Q: What is the target, and where is the site?

A: It is the chaperone TorD from Vibrio parahaemolyticus serotype O3:K6. The site lies mostly on helices, with a few loop residues.

Q: Here is the target sequence: MQEVKAFNEKRAEIYWWFSSLFAKELSEKELETYHSVEIRSFLAGLGENESLKPAVDSLVDALNRLQDRNDAQLELAADFCELFLKTDKYGALPYASMYIGESGLLNDKPAEEMEKLMADFGVQVDENLKEPADHLAVELDFLGNMIIRSNELEQEKHMEEAFVKQNDFIQNQLMSWLPKFAEKCKQFDEFGFYLSVAQLLIAFCKLDSAYLLGE

And here is the starting 70-residue minibinder: GKSPLEILLEAAGDAVTKMFRAVPKAQVENVVTDDDEELKKVLDILENDDDLSDSSLIKMYQKFWYKLNR

The two are predicted to dock like this:
């Protein structure tokens, strides 16, 4: 049980890391930390897993190309804006509602489902974020909260039930649309940093789902 | 045998915690209710009471603290 709780802390931190990457652009200071030995070692560790390695290699390649540029932060911030902030016509808006229906319009059902799930946990979207609850950053942050909250459980059967709920969330609230989101990133993220992050997230979700199912 | 995820998380080690010394900014916040305010008052009293060491109360305090701080 103590070892499982330690793994849950690491799982939650990884989902919160992904959440932060989709919540807003990287600052100059944040981008600089991605060139540090510490973060490069973390990425190398993730890349030891064969299913994650292609996405990790692509992400590291993108970071190396950024390191060679004078205006790297400005260029990456422009990519964030063009992909995630403007239009579904030329980007990949990071909301579940953009990919579950056939229209390009936001609808209330994915956001309402997320609000209900979050209310059951006593949480809501941060007032300063100003995004609907089906935004990728919100969904990933909430998943991290589901995982870390499960560390309050004392019985192994309750932890097993929590794993089922976490896997149901991954499948129903993330994997239901993330592949389509990544396809749009592939179409429009020519540089490839955010595409690589999306591909890594999908690979991690698959690995995490297999773990939660006892595979 | 360890699952592939468990092997991965061991290979990644403590780097996530060390690199991001602060937890990334939360996109989700706790809903604090009037009942939570009353619970905080009780927990503050219990924390300052040397006669109490019930593991159930310690767990309740940890839940409340975590709810307010993450």

How are edits to this binder judged?

A: All structures and outcomes are computed, with no experimental confirmation. Each mutant is built on the current lead, the best design so far, and compared with it.

Q: What is the verdict on Ala11 to Glu, Trp65 to Tyr and Tyr66 to Ser?

A: Slightly beneficial in the prediction, so this becomes the current lead. The starting binder could not be placed reliably. Now Glu11, in binder helix 1, grazes target Glu48, while Tyr65 and Ser66, in helix 3, make no lasting contact. That leaves the gain unexplained.

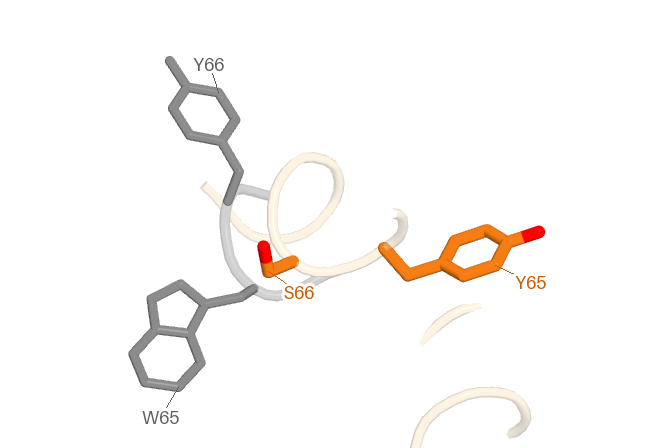
Tyr66 to Ser and Trp65 to Tyr, with the old binder overlaid on the new pose, old side chains gray, new ones orange and no target residue (blue elsewhere) near enough to draw. Dashes in these pictures mark polar contacts in a single prediction; the text goes by what most predictions agree on, which may be fewer bonds.

Q: Could Glu29 to Tyr cost the binder some grip?

A: No, the predicted grip tightens greatly, and the edit is kept. In helix 1, Glu29 hydrogen-bonded to target Gln124 but lay near the target's similarly charged Asp126 and Glu127. In a shifted pose, Tyr29 rests against target Val123, Val125, Asp141 and Asn145, hydrogen-bonding to the last. An uncharged ring with a polar tip probably suits this partly greasy, partly polar patch.

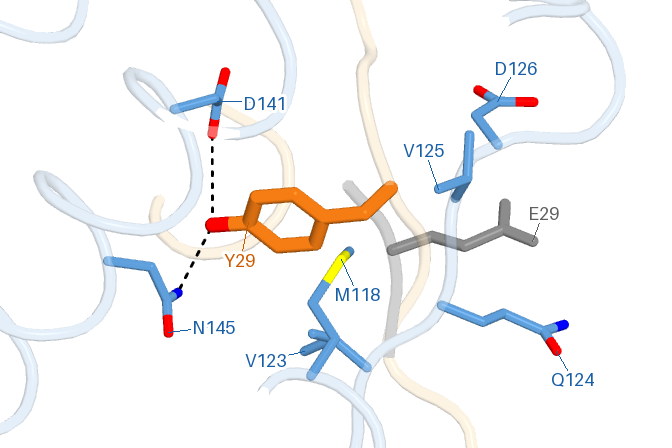
Glu29 to Tyr, with target Val123, Val125, Asp126, Asp141 and Asn145.

Q: Does the mutant with Ala12 to Ser and Tyr29 to Asn show enhanced affinity?

A: No, predicted affinity is greatly diminished. Ala12 sat against target Gly45, which serine only brushes. Asn29 trades the ring's contacts for hydrogen bonds to target Gln124 and Asp126, and the binder moves. Lost ring packing is a plausible cause, though the edits are not separated.

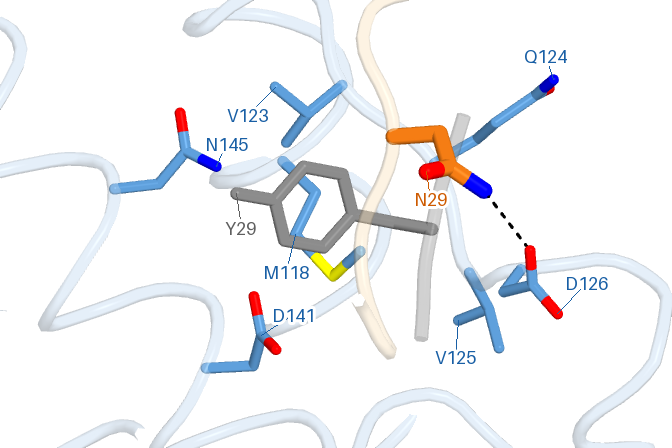
Tyr29 to Asn, with target Val123, Gln124, Val125 and Asp126.

Q: Good or bad for binding: Glu10 to Phe, Met19 to Phe and Gln27 to Lys?

A: Very bad, the prediction says. In helix 1, Glu10 lay against target Phe7, Met19 against target Trp17, Ile39 and Phe42, and Gln27 against target Asp126. The mutant has no reliable placement, so its contacts cannot assign blame.

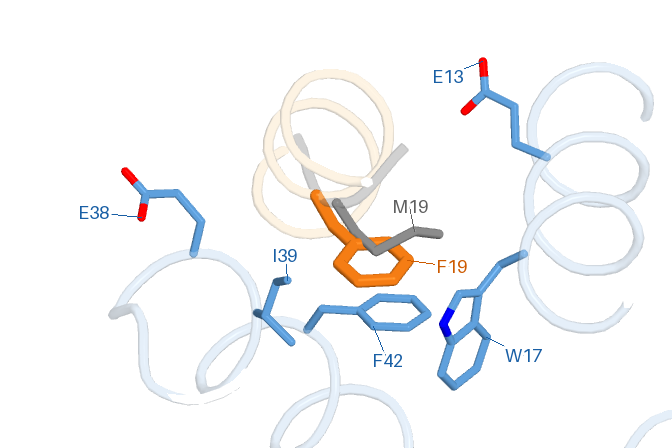
Met19 to Phe, with target Trp17, Ile39 and Phe42.

Q: Is Tyr29 to Lys a neutral change?

A: No, it is predicted to be highly detrimental. Lysine forms a salt bridge with target Asp126, but the tyrosine's contacts disappear and the pose changes. This suggests that tyrosine offers more than the removal of a negative charge: its packing and hydrogen bond seem to count.

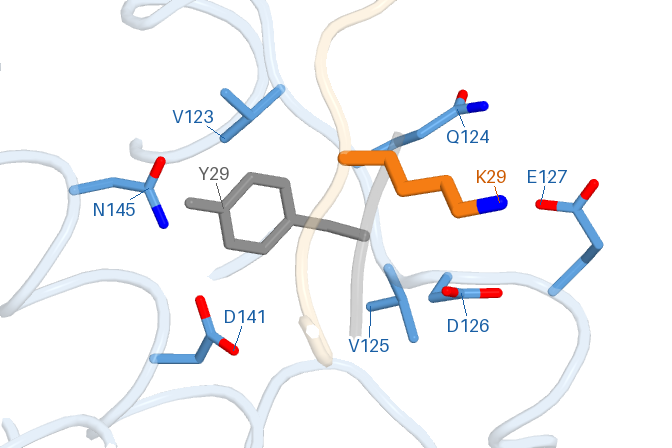
Tyr29 to Lys, with target Val125, Asp126 and Asn145.

Q: And the verdict on Lys18 to His, Met19 to Phe and Leu68 to Glu?

A: Strongly detrimental, as modelled. Lys18 lay against target Glu38, Met19 occupied its hydrophobic patch, and Leu68, in helix 3, skimmed target Arg149. No dependable pose emerges. Disturbing neighbours 18 and 19 may be responsible, but neither edit is isolated.

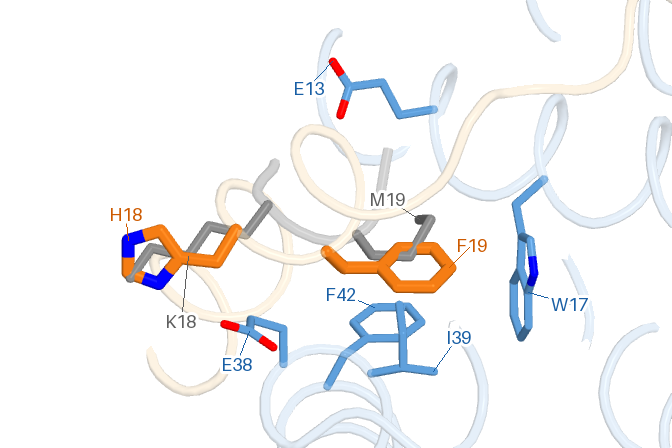
Met19 to Phe and Lys18 to His, with target Trp17, Glu38 and Phe42.

Q: Could Thr17 to Ser, Met19 to Phe and Tyr29 to Glu loosen the grip?

A: Yes, the computed grip loosens greatly. Ser17 loses threonine's hydrogen bond to target Lys10, and Glu29 returns beside the target's acidic Asp126 and Glu127. Phe19 keeps methionine's partners and adds target Tyr34, so a ring can fit there, at least in this altered pose.

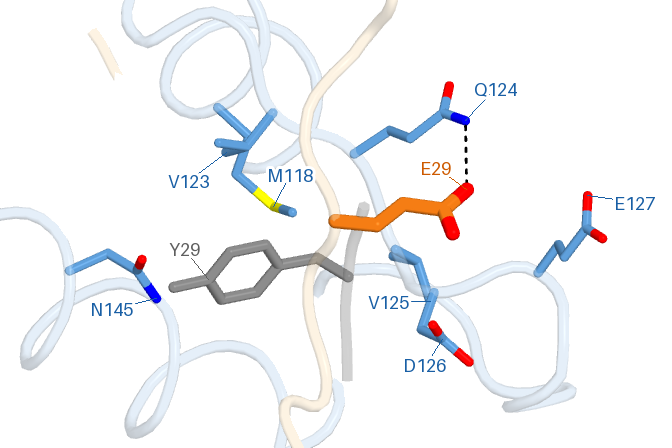
Tyr29 to Glu, with target Gln124, Asp126 and Glu127.

Q: Does pairing Tyr29 to Glu with Ser56 to Glu enhance affinity?

A: No, expected affinity falls steeply. Position 56, in helix 3, makes no stable contact in either form. Glu29 again gives up the ring's packing and approaches target Asp126 as the binder shifts, making it the likelier cause.

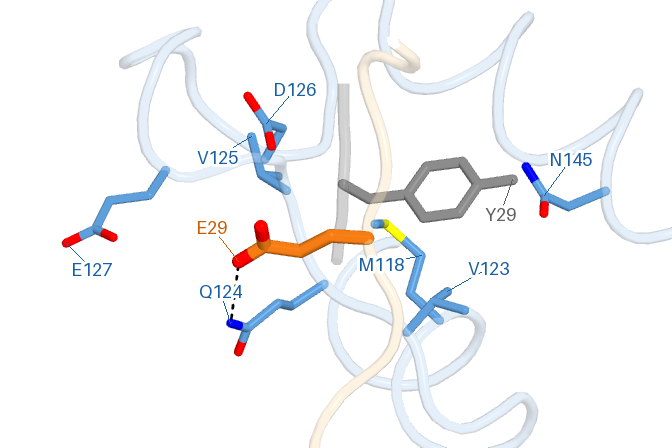
Tyr29 to Glu, with target Val123, Val125, Asp126 and Asn145.

Q: Are Thr17 to Trp and Val28 to Tyr good or bad together?

A: Very bad for predicted binding. Thr17 hydrogen-bonded to target Lys10, while Val28 paired its backbone with target Asp126 and nestled against target Val138 and Asp141. The mutant cannot be placed with confidence, perhaps because the larger rings crowd these spots.

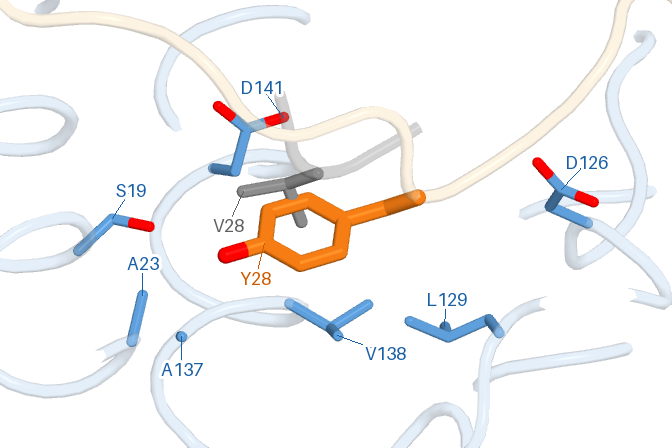
Val28 to Tyr, with target Asp126, Val138 and Asp141.

Q: Is Ala22 to Ser with Arg70 to Ala neutral?

A: No, it is computed to be detrimental. Ala22, in helix 1, lightly touched target Thr33 and Glu38; serine does likewise and also brushes target Ile39. The binder's terminal position 70 has no regular partner either way. These contacts do not explain the loss.

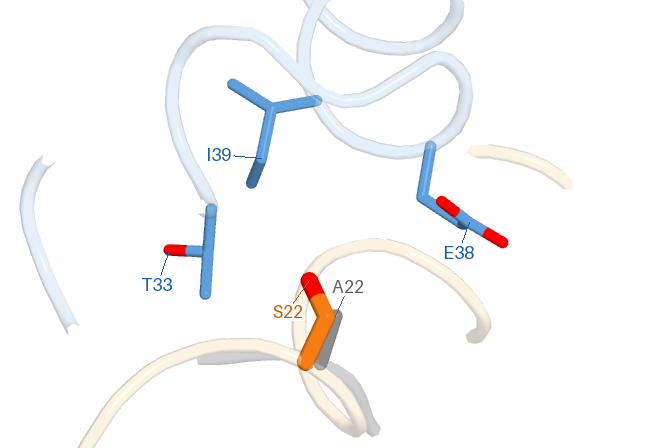
Ala22 to Ser, with target Thr33, Glu38 and Ile39.

Q: What is the verdict on Pro4 to Lys, Asn30 to Asp and Val31 to Phe?

A: Highly detrimental in the prediction. Position 4 still only grazes the target, and Asp30 loses asparagine's backbone hydrogen bond to target Gln124. Phe31 packs much more broadly than valine did, reaching target Met118, Val125 and Val138, but the pose moves and binder Ala12, Ala15 and Thr17 lose contacts. Local gains may come at a cost farther along the helix.

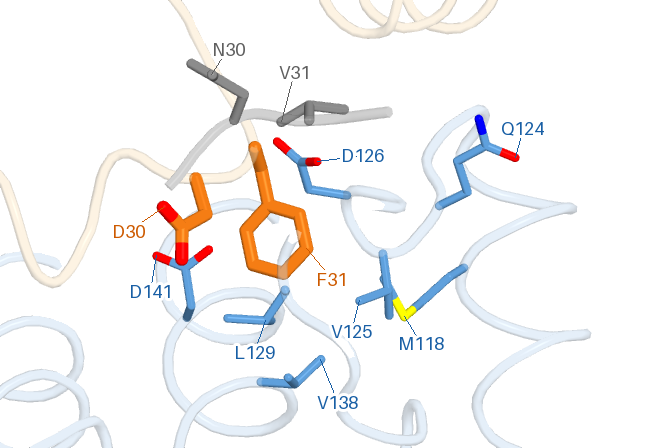
Val31 to Phe and Asn30 to Asp, with the old binder overlaid on the new pose beside target Met118, Gln124 and Asp126.

Q: Could Pro4 to Ala, Leu5 to Asn and Met19 to Trp cost some grip?

A: Yes, the modelled grip is far looser. Pro4 was peripheral, but Leu5 sat among target Phe204, Leu207 and Tyr211, and Met19 among target Trp17, Ile39 and Phe42. No trustworthy pose remains. Asparagine may be too polar for the first patch, or tryptophan too bulky for the second.

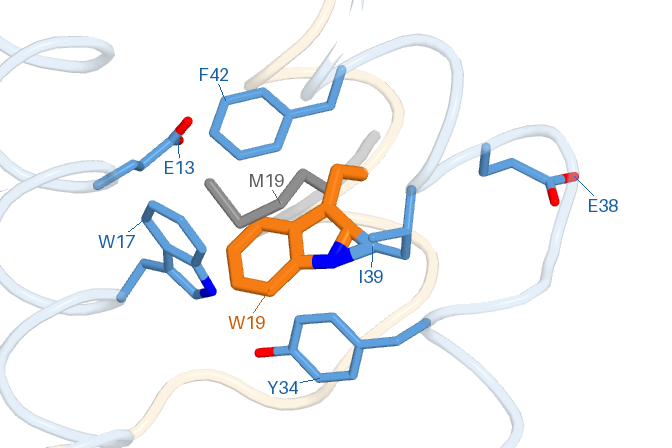
Met19 to Trp, with target Trp17, Tyr34, Ile39 and Phe42.

Q: Does Asp35 to Gln enhance affinity over the current lead?

A: No, predicted affinity is probably diminished. Neither side chain at this loop position holds on to the target. The pose shifts and binder Val28 loses its backbone bond to target Asp126, but the contacts do not show why.

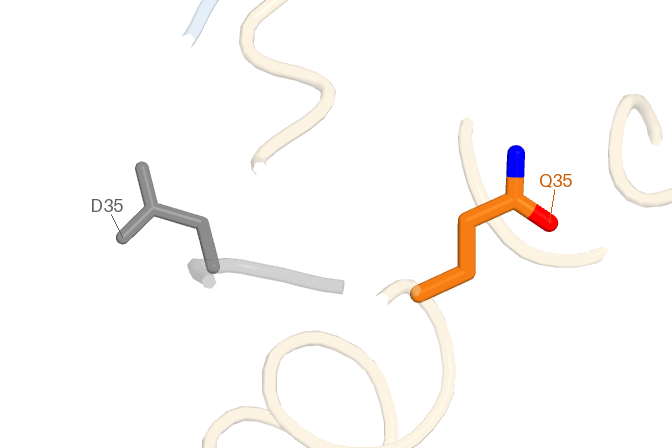
Asp35 to Gln, with the old binder overlaid on the new pose and no target residue near enough to draw.

Q: Good or bad for binding: Leu5 to Tyr?

A: Very bad, as computed. Near the start of helix 1, leucine fitted among target Arg11, Phe204, Leu207, Asp208 and Tyr211. With tyrosine, the binder finds no convincing placement. This pocket apparently prefers a compact aliphatic group to a longer ring with a hydroxyl.

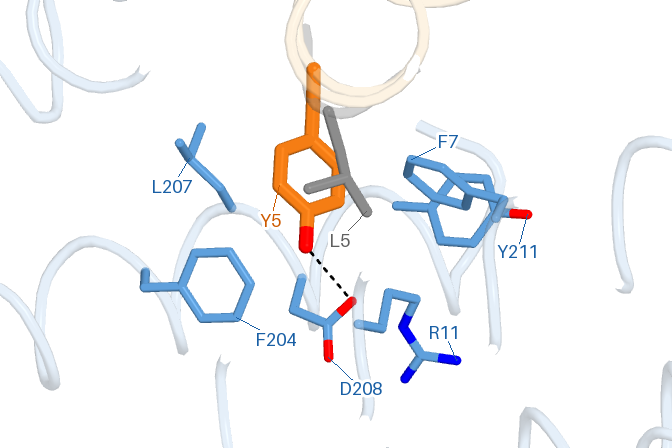
Leu5 to Tyr, with target Arg11, Phe204, Leu207 and Tyr211.

Q: Is Leu9 to Val neutral as far as binding goes?

A: No, the predicted harm is large. One turn along from Leu5, Leu9 lay against target Phe7, Lys10 and Arg11, and with valine the pose becomes uncertain. Valine is also hydrophobic, but it is shorter and less suited to helices, either of which could matter.

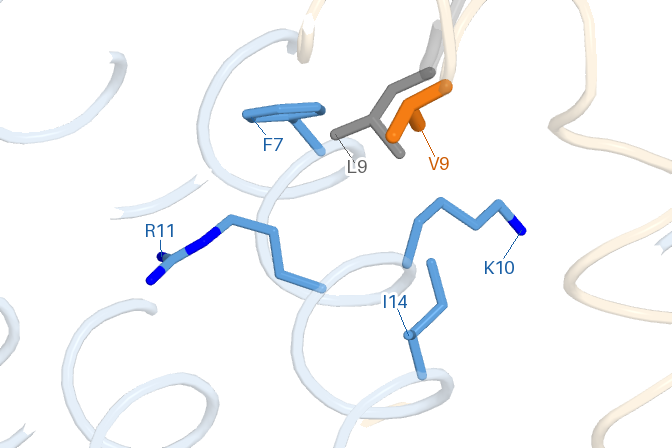
Leu9 to Val, with target Phe7, Lys10, Arg11 and Ile14.

Q: The verdict on Met19 to Phe with Tyr29 to Glu?

A: Strongly detrimental to modelled binding, with no reliable pose. Methionine's fit beside target Trp17 and tyrosine's beside target Val123 and Val125 are disturbed at once, so neither edit's share is known.

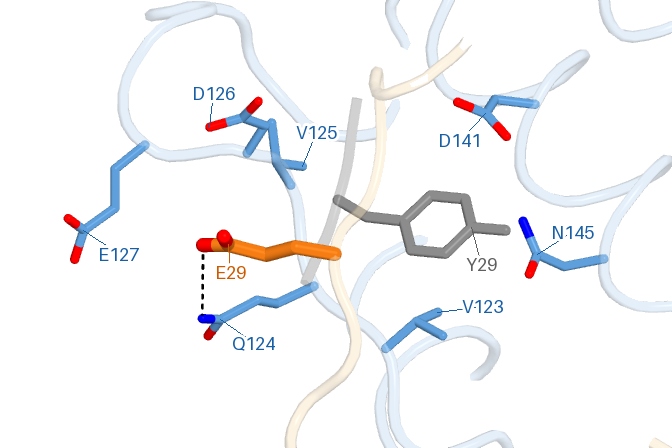
Tyr29 to Glu, with target Val123, Val125, Asp126 and Glu127.

Q: Could Pro24 to Leu and Gln62 to Arg weaken the grip?

A: No, the predicted grip tightens greatly, and this becomes the current lead. Pro24 rested on target Glu30, whereas Leu24 has no consistent partner. Gln62 had none, but Arg62 reaches from helix 3 to lie on target Trp16, form a salt bridge with target Asp141 and hydrogen-bond to target Asn145. The pose changes, leaving binder Tyr29 against target Lys29. Arginine's flat, positive tip plausibly suits this aromatic and acidic patch, though removing proline from helix 1 may also help.

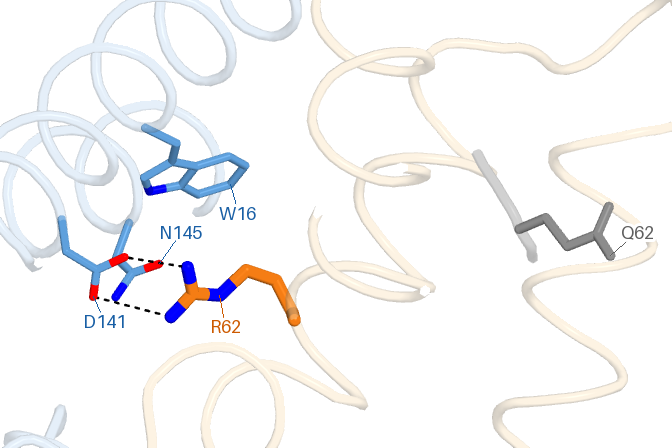
Gln62 to Arg, with the old binder overlaid on the new pose beside target Trp16, Asp141 and Asn145.

Q: Do Phe20 to Leu, Tyr29 to Glu and Tyr61 to Arg enhance affinity?

A: No, computed affinity is diminished. Glu29 adds a salt bridge to target Lys29, and Arg61 adds one to target Asp141 while staying on target Trp16. However, Leu20 keeps only target Glu13, losing phenylalanine's contact with that tryptophan, and binder Arg62 slips off it too. The new charge pairs seem not to repay the lost packing.

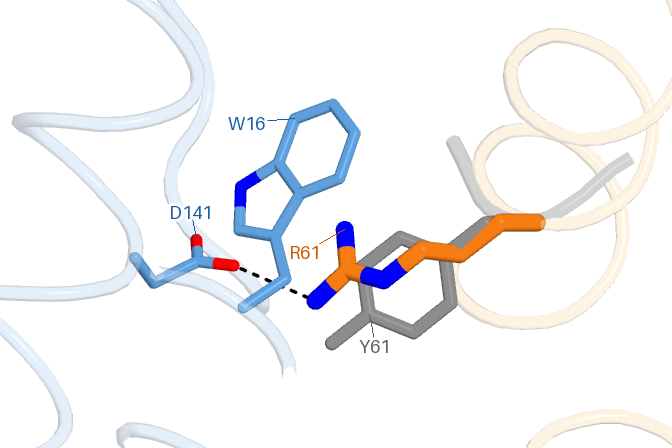
Tyr61 to Arg, with target Trp16 and Asp141.

Q: Which design is best overall?

A: The current lead, predicted to bind far better than the start. It carries Ala11 to Glu, Pro24 to Leu, Glu29 to Tyr, Gln62 to Arg, Trp65 to Tyr and Tyr66 to Ser, and its interface is modelled with confidence.

Its sequence is: GKSPLEILLEEAGDAVTKMFRAVLKAQVYNVVTDDDEELKKVLDILENDDDLSDSSLIKMYRKFYSKLNR

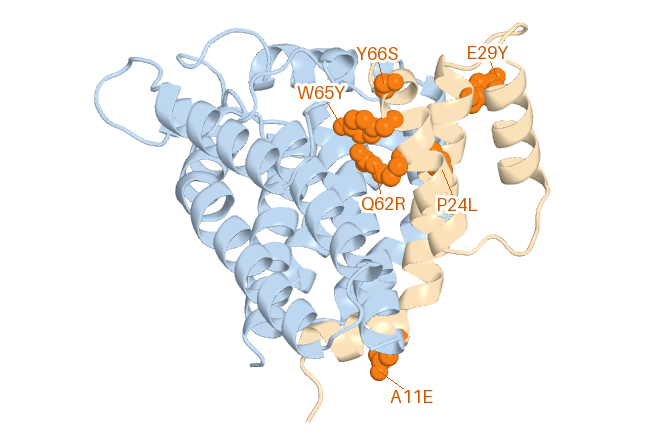
The final complex, with the target pale blue, the binder pale orange and side chains that differ from the start as orange spheres.

Q: So what does this target want from a binder?

A: The predictions favor a hydrophobic face on helix 1. The clearest cases are Leu5, beside target Phe204, Leu207 and Tyr211, and Leu9, beside target Phe7 and Lys10. Flexible Met19 against target Trp17, aromatic Phe20 against target Trp16 and Thr17 bonding to target Lys10 also look worth keeping, though they were only changed alongside other residues. At binder position 29, tyrosine is favored over either glutamate or lysine.

On helix 3, the favored design sets Ile58, Tyr61 and Arg62 around target Trp16, with the arginine also engaging target Asp141 and Asn145. The predictions argue against enlarging Leu5, shortening Leu9 or trading aromatic packing for salt bridges.